# Substitutions in an antibody Fv against CusF

The target was the Cu(I)/Ag(I) efflux system protein CusF from Pseudomonadaceae.

Target sequence: MNLAHFALATVLLLPTAQAAETATTPAVNQQPTVQTASVTGTVQKLMPEKNRIVIAHGPVPALGWPAMTMGFKATPAQIASLAPGDRIAFEFRSTGMRSTILRIEKR

Starting Fv, numbered sequentially along each chain: VH: QVQLVQSGAEVKKPGSSVKVSCKASGYTFTSYYMHWVRQAPGQGLEWIGVIDPKDDDEAYNQKFKGRATITADKSTSTAYMELSSLRSEDTAVYYCARGPYYYYNNPQDIAVWGQGTLVTVSS VL: QIQLTQSPSSLSASVGDRVTITCSASSSISYVYWYQQKPGKAPKAWIYKTSNLASGVPSRFSGSGSGTDYTLTISSLQPEDFATYYCQQLGEFYSTFGGGTKVEIK

Predicted complex (target, then binder):
């Protein structure tokens, strides 16, 4: 009576197939992942025709980013509320260099 | 043959702007980041910034404090770097460079440099 | 931002000498890229991802390192190796260069 012996092997094998194929650093760099972070910065330039804000921001340690000046996607309402020189705190979503503002607060 | 061909040398006055072009050929322009790097006379290499020509995402070295603007024209496979409010310390050779590409381990993804554009800022 | 310190800033050596150039990062990085630049010319990709020679680079060149400490080595210096060598750290999309090492032939 050996019916119980093979039921265990079937259950244990199903969950493992997908995790082994992701992002092995020595052979292939990982594709960019979607991440969120918060940072402070100063508005450098508004580009309403492109739905973008160029922001000089502080370091973003959670993403390993140094202080940089970057373009962020933003809504027309977000852009209309700002001026160059404004100090802001904001939350953004990032996939590699592509970044979208989720929330903005003037300081 | 991947090639990056830059616009010619420029002489500019302090306070003005310069826009350097970089025409790419021999690869799919929208598949690689384009970097801009400068080198002042007798000095090392300084990273200015980067653009993804696919969707115009951009990032800059904060040293330039919003004076640098990098753009791309997909229809002509040409990247541009504009530097405003020029000062004498902006005198340098300006390079465009494709790659290296962080996400892939392909030998064809090594850096390729343009020939450089001398920008001289003097009164 | 990660700082890269190259050492020495310049060196003078004889044909046939073994030359070692170092690149030290202010914090741990995954890879270093090396460029050769001759006077009046654009930099050329020389070594990518720490240890891989670019096409056409002579086998007397090698790269190694990990963490914060990386090296470029020329096993037997030749006259055509006179140049300045730069290391580069590349993040996901941002970049930092070392200050360069000028190699002169005695």
């Amino acid at each position: 009576m050996n019916l119980a012996h093979f039921a265990l092997a079937t259950v244990l094998l199903l969950p493992t197939a997908q995790a082994a194929e992701t992002a092995t650093t020595p052979a292939v760099n990982q594709q960019p992942t979607v991440q969120t972070a918060s940072v402070t910065g100063t508005v450098q330039k508004l580009m309403p025709e492109k739905n973008r804000i160029v922001i000089a921001h502080g370091p973003v340690p959670a993403l390993g980013w140094p202080a940089m000046t970057m373009g962020f996607k933003a809504t027309p309402a977000q852009i209309a509320s700002l001026a160059p020189g404004d100090r802001i705190a904001f939350e953004f979503r990032s996939t590699g260099m592509r970044s979208t503002i989720l929330r903005i607060e003037k300081r | 043959q991947v090639q990056l061909v830059q616009s010619g040398a420029e002489v500019k006055k302090p306070g003005s702007s310069v826009k350097v072009s970089c025409k790419a050929s021999g690869y799919t322009f929208t598949s690689y980041y384009m970097h801009w790097v400068r080198q002042a006379p007798g000095q090392g290499l300084e990273w200015i910034g980067v653009i993804d020509p696919k969707d115009d995402d951009e990032a800059y070295n904060q040293k330039f404090k919003g004076r640098a603007t990098i753009t791309a024209d997909k229809s002509t496979s040409t990247a541009y770097m504009e530097l405003s409010s020029l000062r004498s310390e902006d005198t340098a050779v300006y390079y465009c460079a494709r790659g290296p590409y962080y996400y892939y381990n392909n030998p064809q993804d090594i850096a390729v440099w343009g020939q450089g554009t001398l920008v001289t800022v003097s009164s | 931002q990660i700082q890269l310190t190259q050492s020495p800033s310049s060196l003078s050596a004889s044909v046939g000498d073994r030359v070692t150039i170092t690149c030290s990062a202010s914090s741990s990085i995954s890879y270093v890229y090396w460029y050769q630049q001759k006077p009046g010319k654009a930099p050329k990709a020389w070594i990518y991802k720490t240890s891989n020679l670019a096409s056409g680079v002579p086998s007397r060149f090698s790269g190694s390192g990990s963490g914060t400490d990386y090296t470029l080595t020329i096993s037997s210096l030749q006259p055509e190796d006179f140049a300045t060598y730069y290391c580069q750290q590349l993040g996901e999309f941002y970049s930092t260069f070392g200050g360069g090492t000028k190699v002169e032939i005695k």

All structures and outcomes here were computed by a prediction model rather than measured, and real binding may differ.

## Heavy Y104S

Heavy Y104S gave a better predicted binder than the starting design. In CDR-H3, the tyrosine had hydrogen-bonded to target Q31, whereas serine only grazed target N29. Elsewhere, the backbone of heavy D55 gained a hydrogen bond to target R52. The tyrosine's bond was evidently dispensable, and a smaller residue may have let the loops settle more comfortably. This variant became the reference, the design on which further substitutions were made and judged.

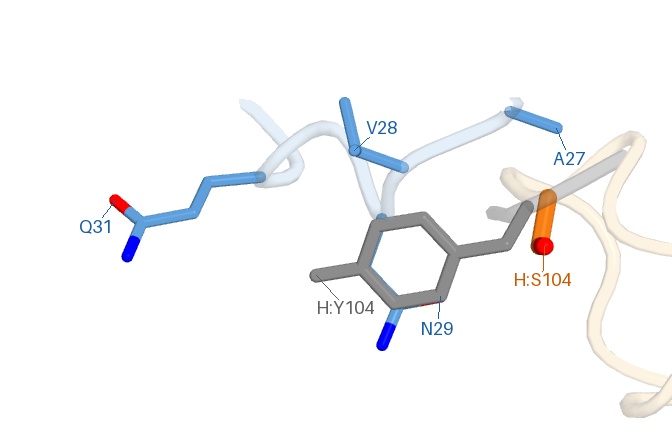
Heavy Y104S, with the old side chain in gray, the new one in orange, and target A27, V28, N29 and Q31 in blue. The close-ups each come from a single predicted structure, whose polar contacts are dashed; the text follows the consensus of the predictions, so the two can differ.

## Heavy N106W

Heavy N106W was predicted to destabilize the complex greatly. This CDR-H3 asparagine had made no lasting contact with the target. Tryptophan reached target A9 and P26, but the binder shifted and heavy D55 lost its backbone bond to target R52. The new hydrophobic contacts probably came at the expense of the existing fit.

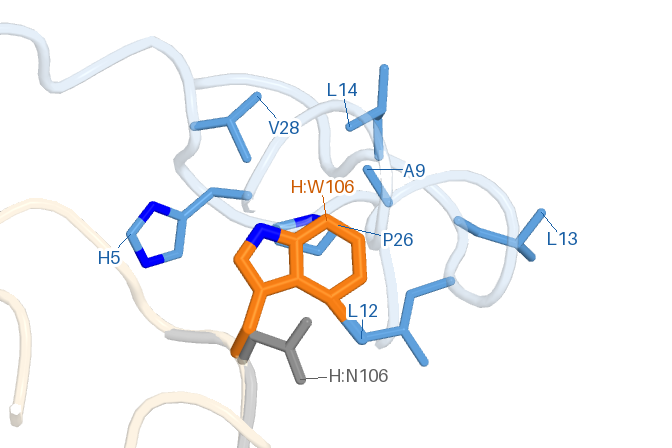
Heavy N106W near target A9, P26 and V28, with the old binder overlaid on the new pose.

## Heavy I51L + heavy D56G + light Y94I

The combination heavy I51L + heavy D56G + light Y94I was a far poorer predicted binder. In CDR-H2, heavy I51 had only brushed target M97, and heavy D56 target K50 and R52. Light Y94 in CDR-L3 had done more, bonding to the backbone of target G64 and resting against P66 and M68. Isoleucine lacks both the ring and the hydroxyl, making it a plausible culprit, but the variant could not be placed reliably and no substitution was tested alone.

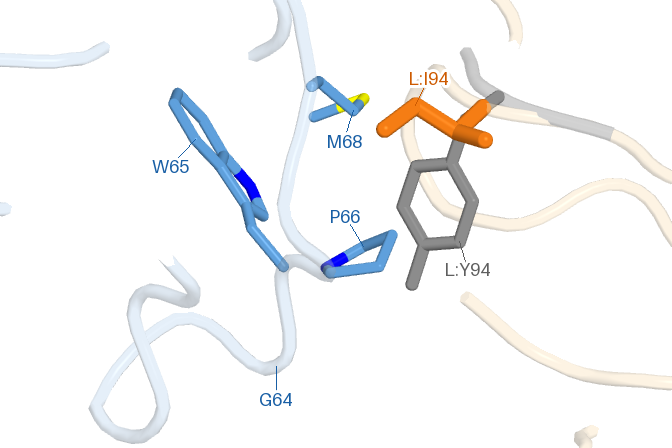
Light Y94I beside target G64, W65, P66 and M68, with the variant overlaid on the earlier pose.

## Heavy E58A

With heavy E58A, the predicted complex was strongly destabilized. The CDR-H2 glutamate had paired backbone to backbone with target G71. The variant bound in a different orientation, with the alanine backbone bonded to target K50. Since alanine retains the same backbone groups, the acidic side chain may have helped position this segment; in the starting design it had formed a salt bridge with target R52.

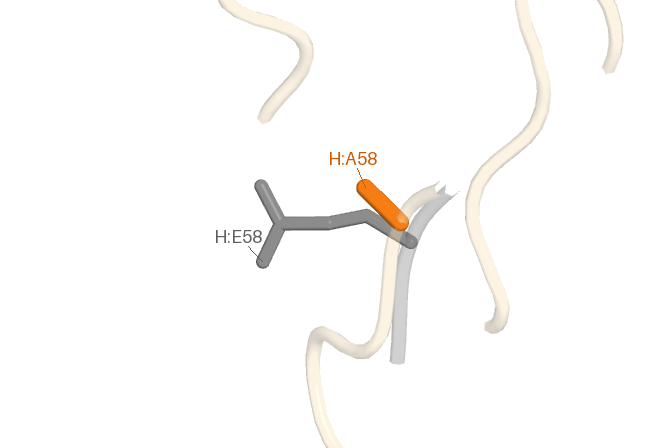
Heavy E58A, with the old binder overlaid on the new pose and no target residue close enough to be drawn.

## Heavy D55G

Heavy D55G was predicted to stabilize the complex. The CDR-H2 aspartate had formed a salt bridge with target R98 and a backbone hydrogen bond to target R52. Glycine kept only a glancing contact with that R52, and the binder moved. These losses do not explain the gain, although glycine may have eased a turn in the loop. The reference now carried heavy D55G + Y104S.

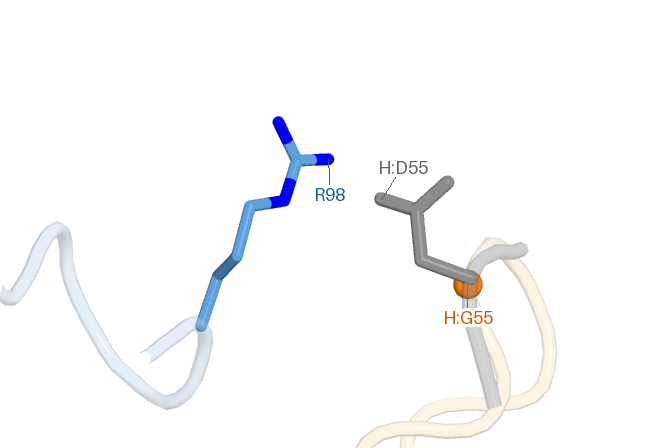
Heavy D55G shown with target R98.

## Light F93P

Light F93P made a much poorer predicted binder. The CDR-L3 phenylalanine had nestled against target W65, M68, M70 and M97, an aromatic and sulfur-rich patch well suited to a large nonpolar ring. Proline touched the same residues, but the binder shifted. Hydrogen bonds to target Q44, H57 and G64 gave way to others with K45 and W65. Proline probably filled the patch less well while constraining the loop.

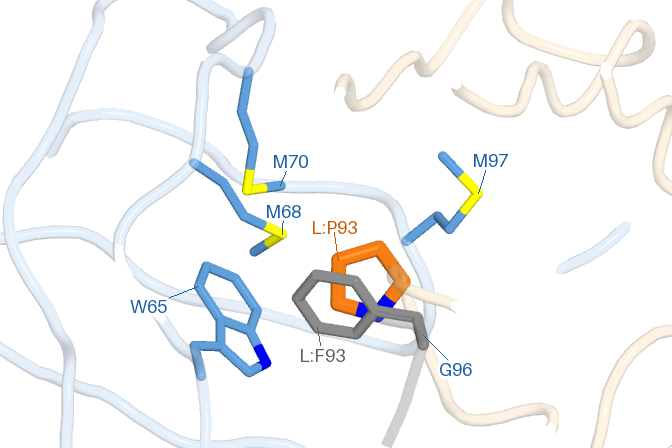
Light F93P among target W65, M68, M70, G96 and M97.

## Heavy V50F

A large destabilization was predicted for heavy V50F. Both side chains at this CDR-H2 position lay against target M97, but the ring apparently needed more room. As the binder moved, heavy Q62 lost its bonds to the backbone of target H57 and M68, and light Q1 left target P66. New contacts, including a salt bridge from heavy D56 to target K50, did not compensate.

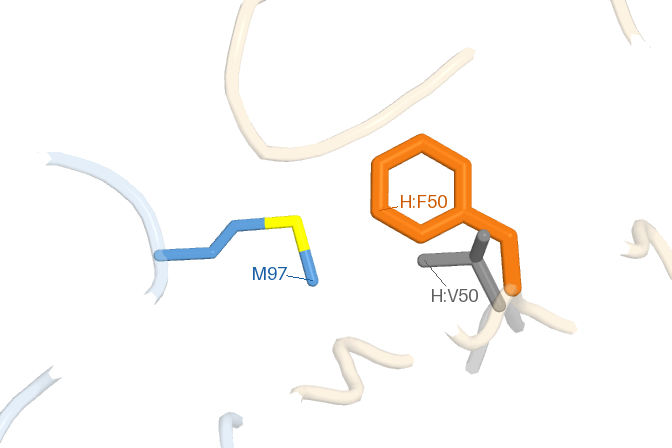
Heavy V50F beside target M97, with the old binder overlaid on the new pose.

## Heavy Y101K

Heavy Y101K left predicted binding about the same. Neither tyrosine nor lysine at this CDR-H3 position held a steady contact with the target, which probably explains why such different chemistry was tolerated despite a shift in pose. The substitution was not kept at this step.

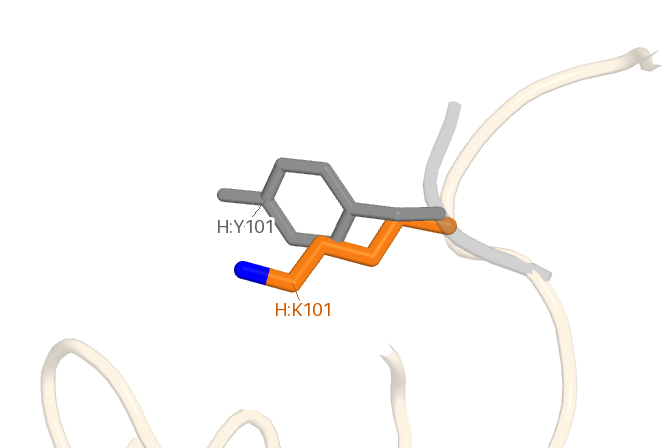
Heavy Y101K, with the old binder overlaid on the new pose and no target residue near enough to appear.

## Light E92P

Light E92P was neither a better nor a poorer predicted binder. The CDR-L3 glutamate had leaned on target G96 and bonded to its backbone. Proline gave up both contacts, while heavy Q62 gained packing against target T69 in the adjusted pose. The glutamate's contribution seemed small or replaceable, and the reference stayed unchanged.

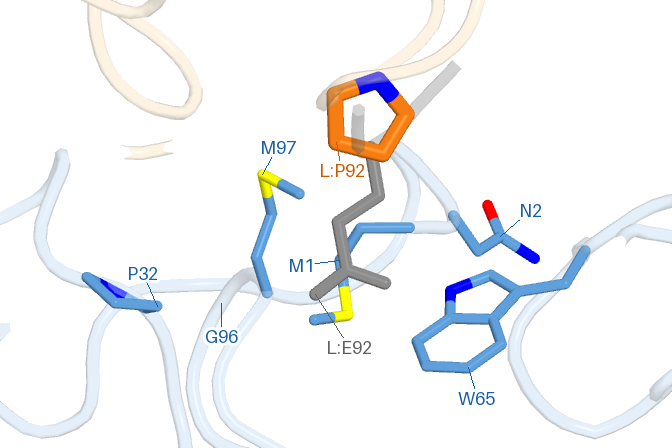
Light E92P with target P32, W65, G96 and M97.

## Heavy Y33F + Y102H + N106D

Together, heavy Y33F + Y102H + N106D were predicted to destabilize the complex. Phenylalanine in CDR-H1 preserved the tyrosine's contact with target M97. In CDR-H3, heavy position 102 went from no steady contact to skimming target N29 and Q30, while heavy position 106 stayed unengaged. Heavy D57 even gained a salt bridge with target R98. The contacts did not explain the decline, and no single substitution could be blamed.

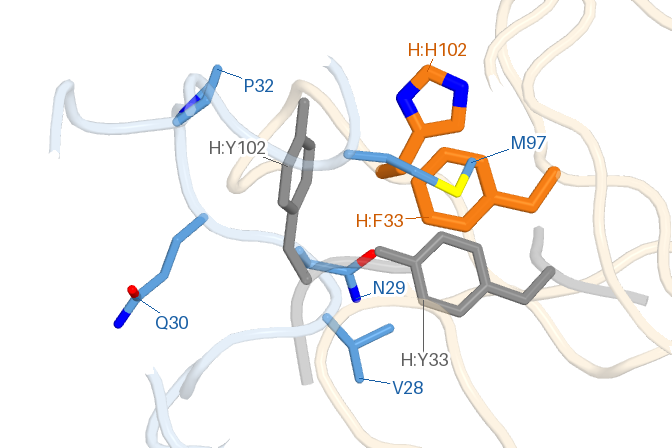
Heavy Y33F + Y102H with target V28, N29, Q30, P32 and M97.

## Heavy D52V

Heavy D52V yielded a poorer predicted binder. The CDR-H2 aspartate had scarcely reached target M97, whereas valine packed against it, as did heavy K54 after the binder shifted. However, heavy Y33 and V50 lost their hold on that methionine, and heavy Q62 lost its bond to target H57. The added hydrophobic group seemed to displace better partners.

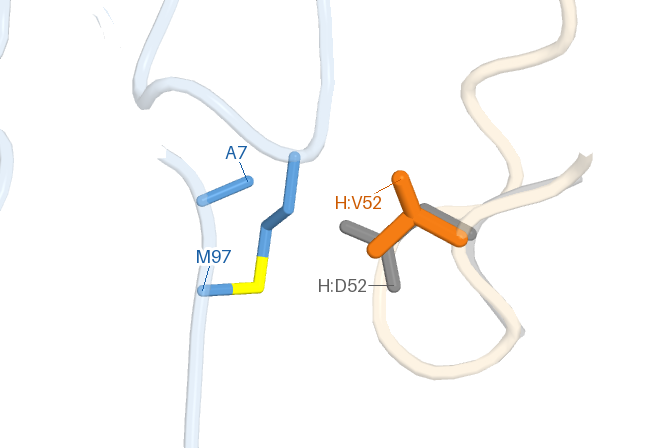
Heavy D52V near target A7 and M97, with the old binder overlaid on the new pose.

## Heavy D52Y + heavy N105R + light F93P

The variant heavy D52Y + heavy N105R + light F93P was a far poorer predicted binder. No dependable arrangement on the target emerged, so its contacts could not be read. In the reference, heavy D52 had lightly touched target M97, and heavy N105 in CDR-H3 had lacked a steady partner. Removing the light F93 ring had already been damaging alone and might have sufficed here.

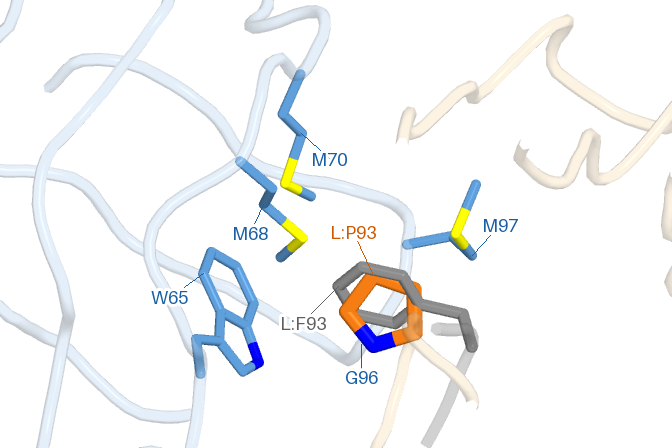
Light F93P shown with target W65, M68, M70, G96 and M97.

## Heavy N105R + light F93P + light Y94W

Severe destabilization was predicted for heavy N105R + light F93P + light Y94W. Heavy position 105 remained without a partner. The two CDR-L3 aromatics had together covered target W65, P66, M68, M70 and M97, but in the shifted pose their replacements held only M68, and the bond to target G64 was gone. A larger neighboring ring evidently did not rescue the proline in this combination.

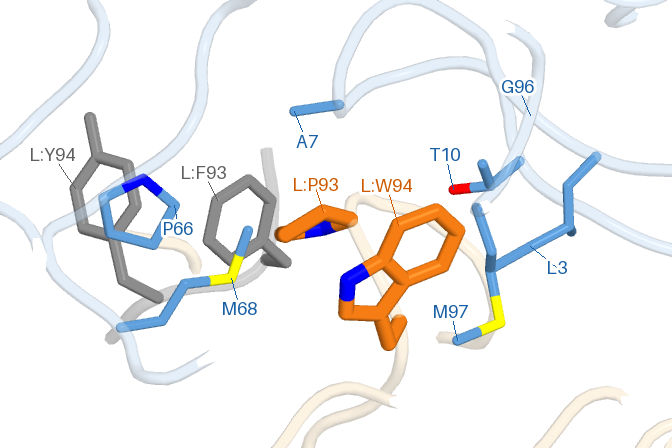
Light F93P + Y94W with target P66, M68, G96 and M97.

## Heavy D57Y

Heavy D57Y was a poorer predicted binder than the reference. The CDR-H2 aspartate had formed a salt bridge with target R52 and lain against target M97 and R98. Tyrosine touched all of them but offered no charge, and heavy E58 also lost its salt bridge to target R52. Beside these arginines, negative charge appeared more useful than aromatic surface.

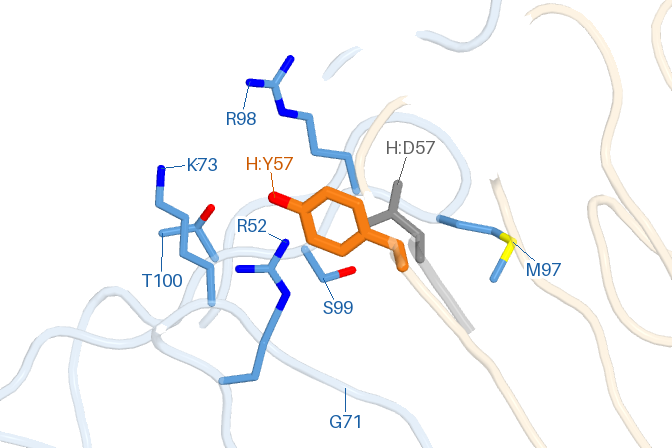
Heavy D57Y among target R52, G71, K73, M97 and R98.

## Heavy D56F + Y101K + S104K

Heavy D56F + Y101K + S104K was predicted to stabilize the complex. Heavy position 56 barely met target R52 before or after, heavy K101 had no steady partner, and heavy position 104 traded a faint contact with target V28 for others with N29 and Q30. The benefit may have been indirect, since a shift brought heavy Q62 against target T69 and heavy Y102 against target G96. Heavy Y101K alone had been neutral, and the other two were not isolated. All three entered the reference.

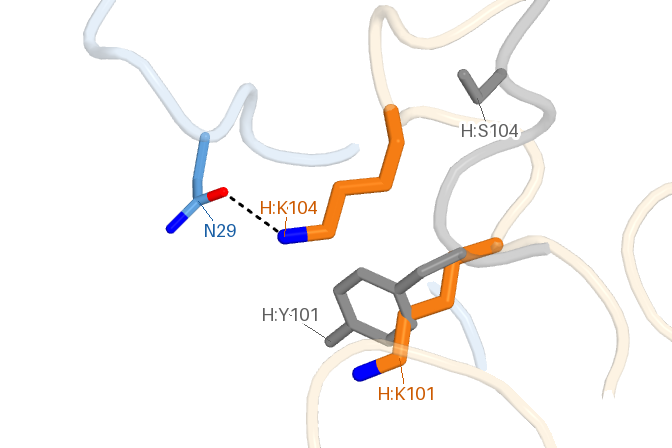
Heavy Y101K + S104K near target N29, with the old binder overlaid on the new pose.

## Heavy A59Y

Heavy A59Y produced a much poorer predicted binder. The CDR-H2 alanine had sat just within reach of target M68, T69, M70 and M97. Tyrosine probably overcrowded this spot, although the variant gave no trustworthy pose in which to check that. The reference was retained.

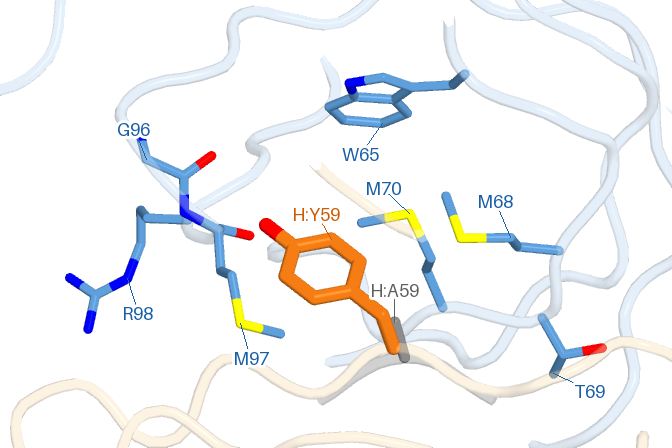
Heavy A59Y among target M68, T69, M70 and M97, with the variant overlaid on the earlier pose.

## Heavy D55G + D56F + Y101K + Y104K

The best design overall carried heavy D55G + D56F + Y101K + Y104K with an unchanged light chain. It was a far better predicted binder than the start, and its interface was modelled with confidence.

Final sequence: VH: QVQLVQSGAEVKKPGSSVKVSCKASGYTFTSYYMHWVRQAPGQGLEWIGVIDPKGFDEAYNQKFKGRATITADKSTSTAYMELSSLRSEDTAVYYCARGPKYYKNNPQDIAVWGQGTLVTVSS VL: QIQLTQSPSSLSASVGDRVTITCSASSSISYVYWYQQKPGKAPKAWIYKTSNLASGVPSRFSGSGSGTDYTLTISSLQPEDFATYYCQQLGEFYSTFGGGTKVEIK

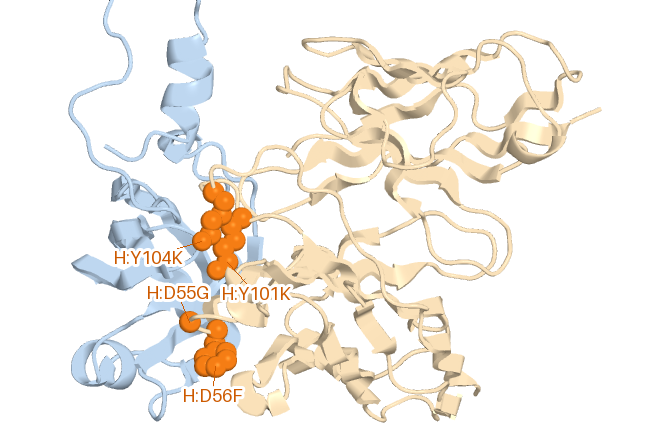
The whole final complex, with the target in pale blue, the binder in pale orange, and side chains that differ from the start as orange spheres.

## What the predictions favored against CusF

The predictions favored aromatic residues at light 93 and 94: phenylalanine against target W65, M68, M70 and M97, and tyrosine against target P66 with a hydrogen bond to the G64 backbone. Heavy Y33 and a compact heavy V50 completed the packing around target M97. Acidic residues were preferred at heavy 57 and 58, facing target R52 and, for the aspartate, R98. Heavy E58 and framework residue Y60 paired with the backbones of target G71 and T69, while heavy Q62 bonded to those of target H57 and M68.

Lightly engaged positions allowed more freedom. Glycine was favored at heavy 55, serine did better than tyrosine at heavy 104, and the best design accommodated heavy F56, K101 and K104.

The substitutions to avoid were bulky rings at heavy 50, 59 and 106, valine at heavy 52, proline at light 93, and removal of the acid at heavy 57 or 58. New hydrophobic contacts did not improve predicted binding when they displaced established ones.